The target was a Redoxin domain-containing protein from a Chloroflexota bacterium.

Target sequence: MSTATTGLRVKITDQMPSVGQRATDGYLLNLRTFVGRQPAIFLFFGGPSLKGAPRERGDALANALKEAFARLGKLGVAVVGVTTDNEKQQADYVAELGLPYLLFCDERRIAVELLGIPTTSDRGNVNAEPTAFAVGLDGTILDIVEQAAPKGLVARLLEAIFPPG

Starting minibinder sequence: RKFSLHPSPEFLEKEEKFDKLAAELRELIEKAKNPKIRKEAKEELRKVEDEFYDIQPSDDFTDEERKKMDELSEEVDKLIIKLRAIQ

Predicted starting complex, target first:
Amino acid sequence: MSTATTGLRVKITDQMPSVGQRATDGYLLNLRTFVGRQPAIFLFFGGPSLKGAPRERGDALANALKEAFARLGKLGVAVVGVTTDNEKQQADYVAELGLPYLLFCDERRIAVELLGIPTTSDRGNVNAEPTAFAVGLDGTILDIVEQAAPKGLVARLLEAIFPPG
Amino acid sequence: RKFSLHPSPEFLEKEEKFDKLAAELRELIEKAKNPKIRKEAKEELRKVEDEFYDIQPSDDFTDEERKKMDELSEEVDKLIIKLRAIQ
């Protein structure tokens, strides 16, 4: 029943903003961490605090990135998930699903609010609506996939990072 | 004061310096063989990282914030030196 946050505050061709928060390896991760080193995919989504169909959608997105992780690694593309769950919930979620990539802990919703990621509220928990970013080597936002669904997501983001010829 | 989508080049330079030092310390922490030393160093790094990233990216950050960012980078460098000395 709760409404989403108003629209995105960044667009394709913008630089990914600097936001540093804890990641599931226990170290701080900045959304610009990979600039100058490799292109990156960031997936904002609803995590383990969701229930029912919304939870299943989040799990499907997380697993889609998991299944593509080896291929993305071979292509030199970093992968980070972003949820508004606390660090404990994220650590448990990573272990439960066997996620091979980090989750960025946006519990304080700094990244979500700065970027204008739509959110929903459920039982006092605020979760990001699925929104994926492809970020180029130079930090440029190359694609934004709103209302991201697991099918075809990785292929679309890769096409933005490595456009056909 | 406002969290900026476009922080100043000076802020980004100091952030990059801190991040490089923190990454170096992280590698030393992960290589430490004594689990107690590793845990303590990781907790110390976490504290410094939290203080650093409480200083929000800004195009108008103050002299006090500039000094604090430099001091936190120096704290990480001191932890690097300390950890190298006991390895």

Every structure and every effect on binding described here came from prediction, so each is a plausible estimate rather than a measurement.

The first step was R26F, in helix 1 of the binder. Arg26 lay against the target's Tyr27 and hydrogen-bonded to the backbone of its Leu28. The variant scored far below the starting design, which remained the current lead. The model could not place it on the target with confidence, so there were no reliable new contacts to examine. A phenyl ring cannot donate the hydrogen bond that arginine did, and it may also have been too rigid for the site.

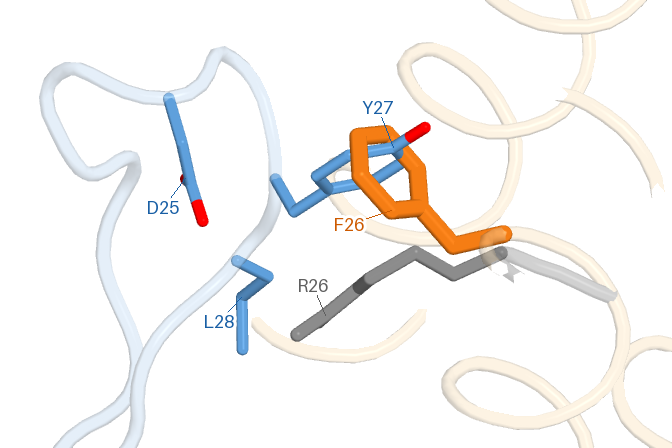
R26F, laid onto the earlier design's pose near target Asp25, Tyr27 and Leu28, with the old side chain in gray, the new one in orange and target residues in blue. In every panel, a dashed line is a polar contact in that particular model; a bond that most other predictions lack is treated as absent in the text.

Next came F3R, in the binder's N-terminal loop, where Phe3 rested on the target's Ile110 and Leu114. This mutation was predicted to be beneficial, and the variant became the current lead. Arg3 covered the same hydrophobic residues, while the binder's Tyr53 gained packing against target Asn30. The aliphatic stem of arginine can lie on a nonpolar patch with its charged tip in water, which may have suited this spot, though the contacts alone did not clearly explain the gain.

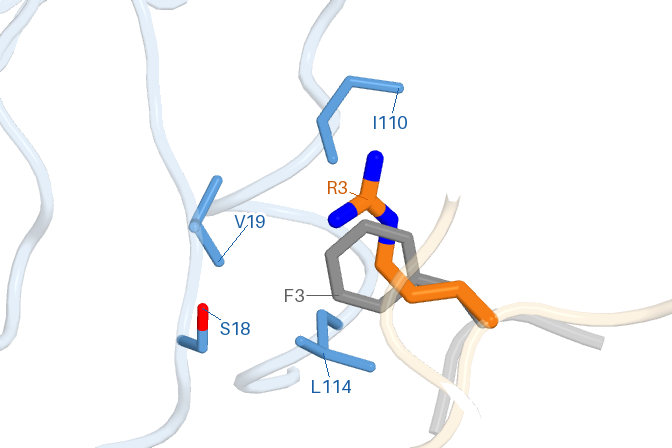
F3R, with Ser18, Val19, Ile110 and Leu114 of the target.

R46Q altered helix 2. The binder's Arg46 formed a salt bridge with target Glu87, and it packed and made a backbone hydrogen bond with target Arg22, despite their like charges. The modelled interface deteriorated sharply. Gln46 kept those contacts with Arg22 and added a hydrogen bond to the backbone of target Gly26, but the bridge to Glu87 was gone. Elsewhere in the binder, Glu49 lost its hold on Arg22 and Tyr53 its packing on Asn30, while Arg26 gained a salt bridge to target Asp25. The lost charge pairs probably cost more than the relief of repulsion returned.

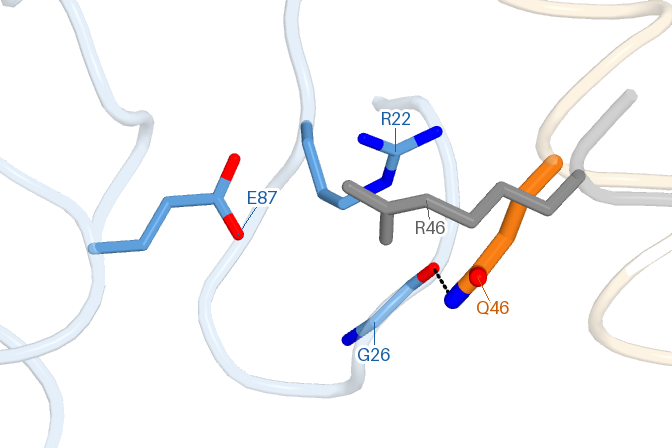
R46Q, with the target's Arg22, Gly26 and Glu87.

R26H returned to the binder arginine that touched target Tyr27 and the Leu28 backbone. This variant scored below the current lead. His26 still packed on Tyr27 but made no hydrogen bond to Leu28. The binder's Glu15 and Tyr53 also lost contacts with target Asn30, although its Asp54 gained a salt bridge to target Arg108. Taken with R26F, this suggested that the position needed a long hydrogen-bond donor, for which a ring was no substitute.

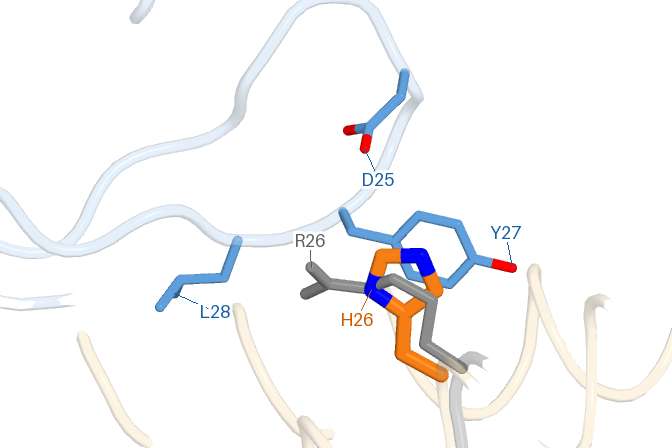
R26H, beside target residues Asp25, Tyr27 and Leu28.

The following step, E49Y, replaced a helix 2 glutamate that packed against the target's Arg22 and Leu28, paired with the charge of Arg22 and hydrogen-bonded to the Leu28 backbone. The change was expected to hurt severely. No dependable binding arrangement emerged for the variant. Tyrosine removed the negative charge and added considerable bulk, and either could have upset so closely fitted a site.

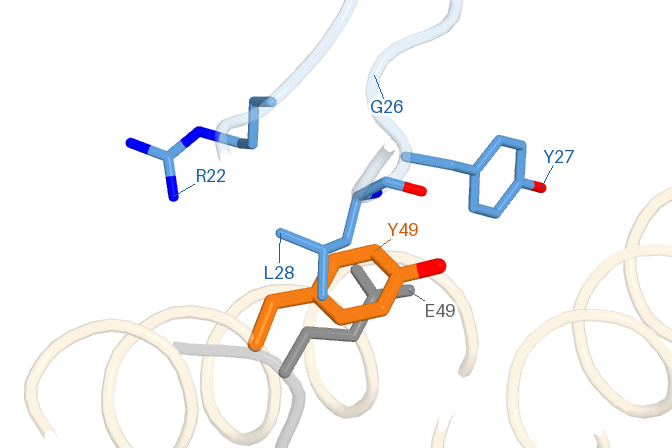
E49Y, with Arg22, Gly26, Tyr27 and Leu28 of the target.

H6Y changed a residue in the binder's N-terminal loop that had no consistent contact with the target. The modelled interface improved, and this variant took over as the current lead, carrying F3R with it. Tyr6 packed on target Gln15 and Pro17 and hydrogen-bonded to the Gln15 backbone. Aromatic rings sit well against proline, and tyrosine adds a hydroxyl that can reach an exposed backbone. These gains apparently outweighed the loss of packing between binder Leu5 and target Arg9, and between binder Tyr53 and target Asn30.

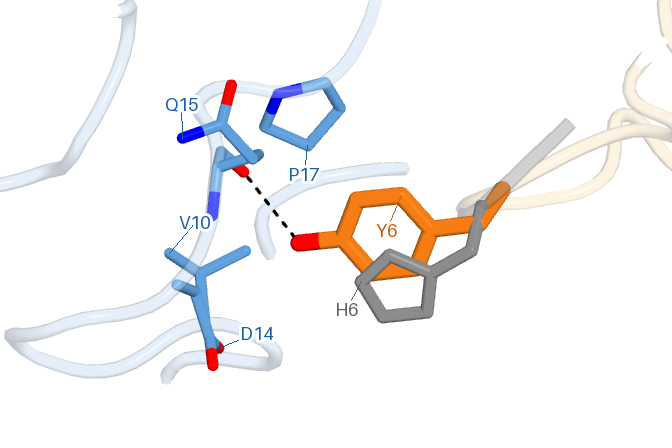
H6Y, near the target's Val10, Asp14, Gln15 and Pro17.

Y6N then exchanged that tyrosine, with its contacts to target Gln15 and Pro17, for asparagine. The mutation was predicted to be deleterious. Asn6 made no lasting contact with the target. Although it can form hydrogen bonds, asparagine was presumably too short to reach Gln15 and offered no broad face to Pro17.

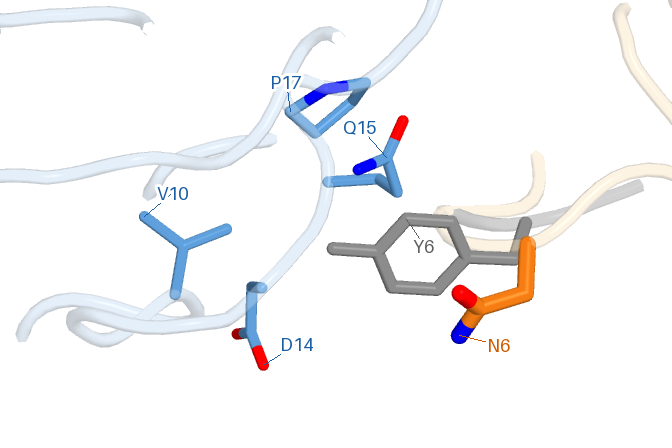
Y6N, with target Val10, Asp14, Gln15 and Pro17.

K2R involved a lysine near the binder's N-terminus that did not regularly touch the target. The prediction was neutral, and the current lead was kept. Arg2 found no partner either, so exchanging one exposed positive residue for another probably changed little.

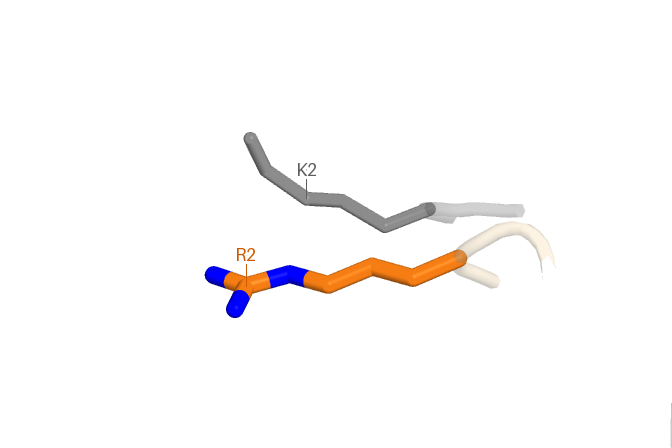
K2R, with no target residue near enough to be drawn.

The next mutation was D54N, in helix 2. In the current lead, the binder's Asp54 only grazed target Arg108, though the pair had formed a salt bridge in the starting design. The variant scored below the lead. Asn54 hydrogen-bonded to Arg108, and binder Leu5 regained its packing on target Arg9, so the visible contacts did not account for the decline. One possibility was that a negative charge near Arg108 helped even without close contact, since electrostatic attraction reaches farther than a hydrogen bond.

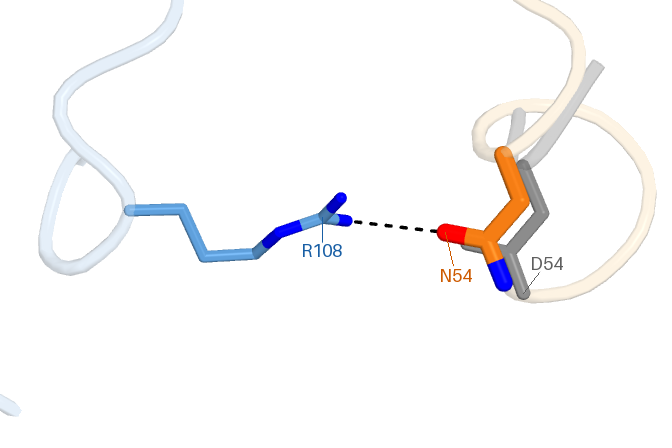
D54N, next to Arg108 of the target.

L5V shortened a binder loop residue that nestled against the target's Val10, Pro17 and Leu114. This was expected to hurt binding. Val5 still met Pro17 and Leu114 but no longer reached Val10. Leucine's extra length seemed necessary to span the whole hydrophobic patch.

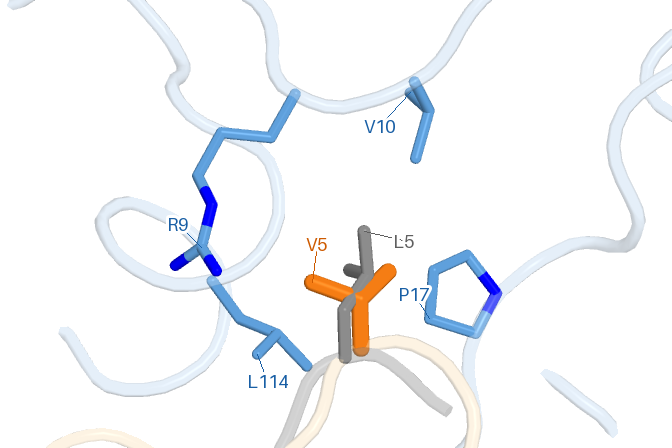
L5V, among target residues Arg9, Val10, Pro17 and Leu114.

Y53F removed the hydroxyl from a helix 2 tyrosine that lay on target Gly20 and Leu28 and hydrogen-bonded to target Asn30. The result scored far below the current lead. Phe53 kept the packing and also touched target Gln21, and binder Leu5 again reached target Arg9, but the bond to Asn30 was lost. Since the ring was unchanged, the hydroxyl appeared to be the crucial part, perhaps because its bond fixed the ring's position and satisfied a polar group at the interface.

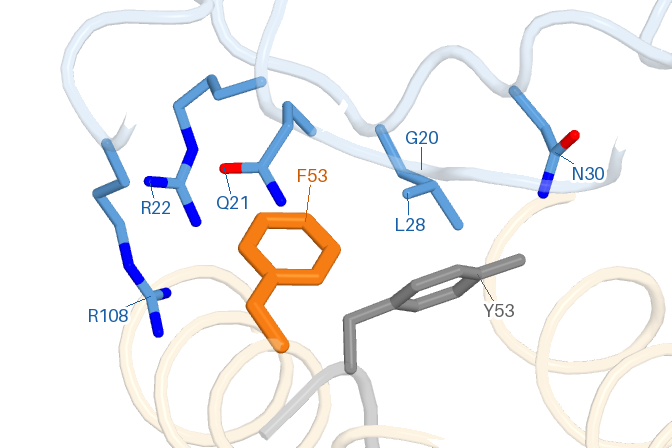
Y53F, with the target's Gly20, Gln21, Arg22, Leu28, Asn30 and Arg108.

Y6R placed arginine where the binder's Tyr6 met target Pro17 and Gln15. It was predicted to be strongly deleterious. Arg6 settled on nothing in the target, just as histidine and asparagine had not. Length and hydrogen-bond donors were thus apparently insufficient, and of the residues tried only tyrosine combined a flat ring with enough reach.

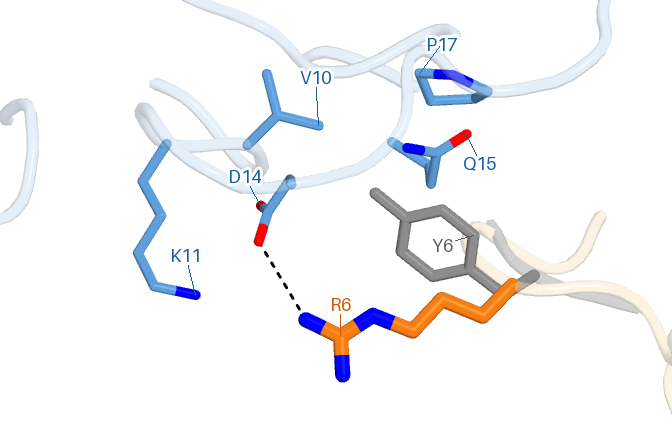
Y6R, near Val10, Lys11, Asp14, Gln15 and Pro17 of the target.

In helix 1, L12I swapped a binder leucine that just brushed target Ser18 for its isomer. The variant scored about level with the current lead and was not carried forward. Ile12 had no persistent target contact, which suggested that the marginal touch on Ser18 had contributed little.

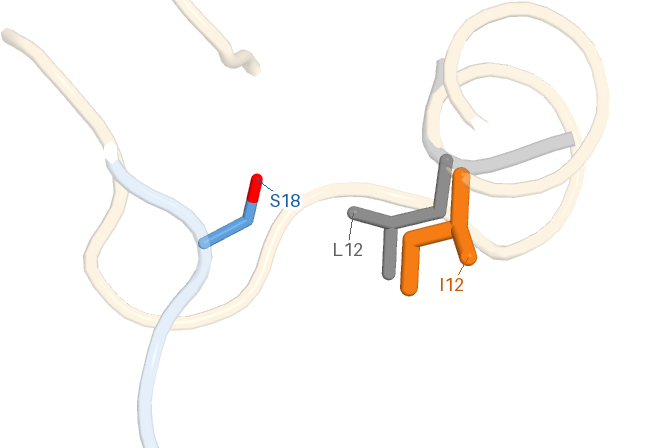
L12I, with the target's Ser18.

E30F, also in helix 1, replaced a glutamate that both packed on and hydrogen-bonded to target Tyr27. The modelled interface deteriorated markedly. Phe30 did not stack on the tyrosine or engage anything else on the target. The binder's Lys42 also lost its packing on target Gly26, while its Leu5 picked up target Arg9. Tyr27 probably needed a hydrogen-bond acceptor on this side, which a phenyl ring could not supply.

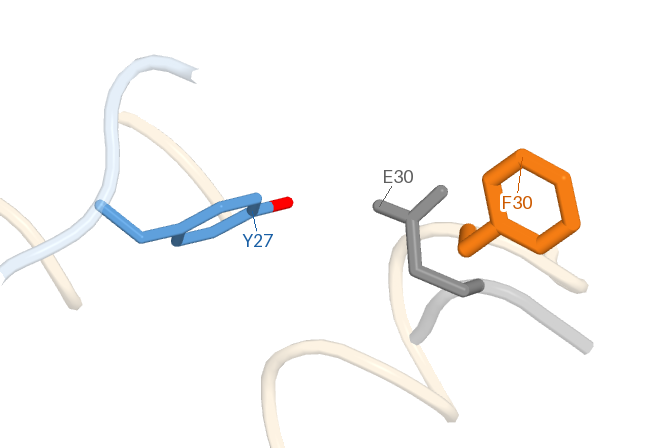
E30F, beside target Tyr27.

S4P introduced proline into the binder's N-terminal loop, where Ser4 made only glancing contact with target Leu114. The mutation was expected to help, and the variant became the current lead. Pro4 touched Leu114 just as lightly, so direct contact did not explain the gain. Proline restricts the backbone and may have held the neighbouring Arg3, Leu5 and Tyr6 in a shape suited to the target.

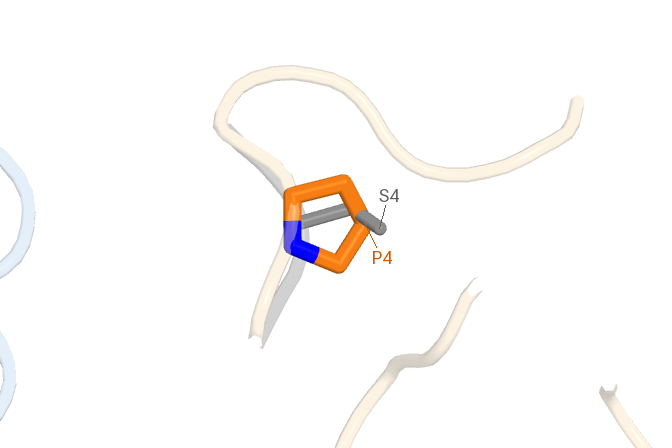
S4P, with no target residue close enough to be shown.

The best design overall combined F3R, S4P and H6Y, and it scored far above the start with a confidently predicted interface. In its model, binder Arg3 also hydrogen-bonded to the backbone of target Ser18, and binder Asp54 formed a salt bridge with target Arg108.

Final minibinder sequence: RKRPLYPSPEFLEKEEKFDKLAAELRELIEKAKNPKIRKEAKEELRKVEDEFYDIQPSDDFTDEERKKMDELSEEVDKLIIKLRAIQ

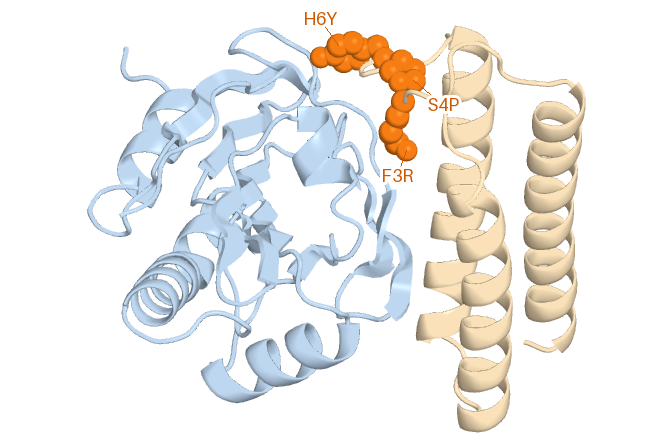
The whole final complex, with the target in pale blue, the binder in pale orange and the side chains that differ from the start as orange spheres.

For this target, the predictions favored a precise set of polar partners on the binder's helices. Arg26 and Glu49 bonded to the backbone of target Leu28, Glu30 to target Tyr27, and the hydroxyl of Tyr53 to target Asn30. Charges were best matched, with binder Arg46 facing Glu87, Glu49 and Asp50 facing Arg22, and Asp54 near Arg108. Binder Lys42 and Leu45 also lay against Tyr27, but they, like Asp50, were never varied.

The gains all came in the binder's N-terminal loop, along the target's Val10, Gln15, Pro17, Ile110 and Leu114. There the predictions favored arginine at position 3, proline at 4, the full reach of leucine at 5 and tyrosine at 6, while positions 2 and 12 tolerated conservative swaps. The changes predicted to weaken binding, and so to be avoided, were putting aromatic rings at 26, 30 or 49, neutralizing 46 or 54, shortening Leu5, removing the ring at 6 and stripping the hydroxyl from Tyr53.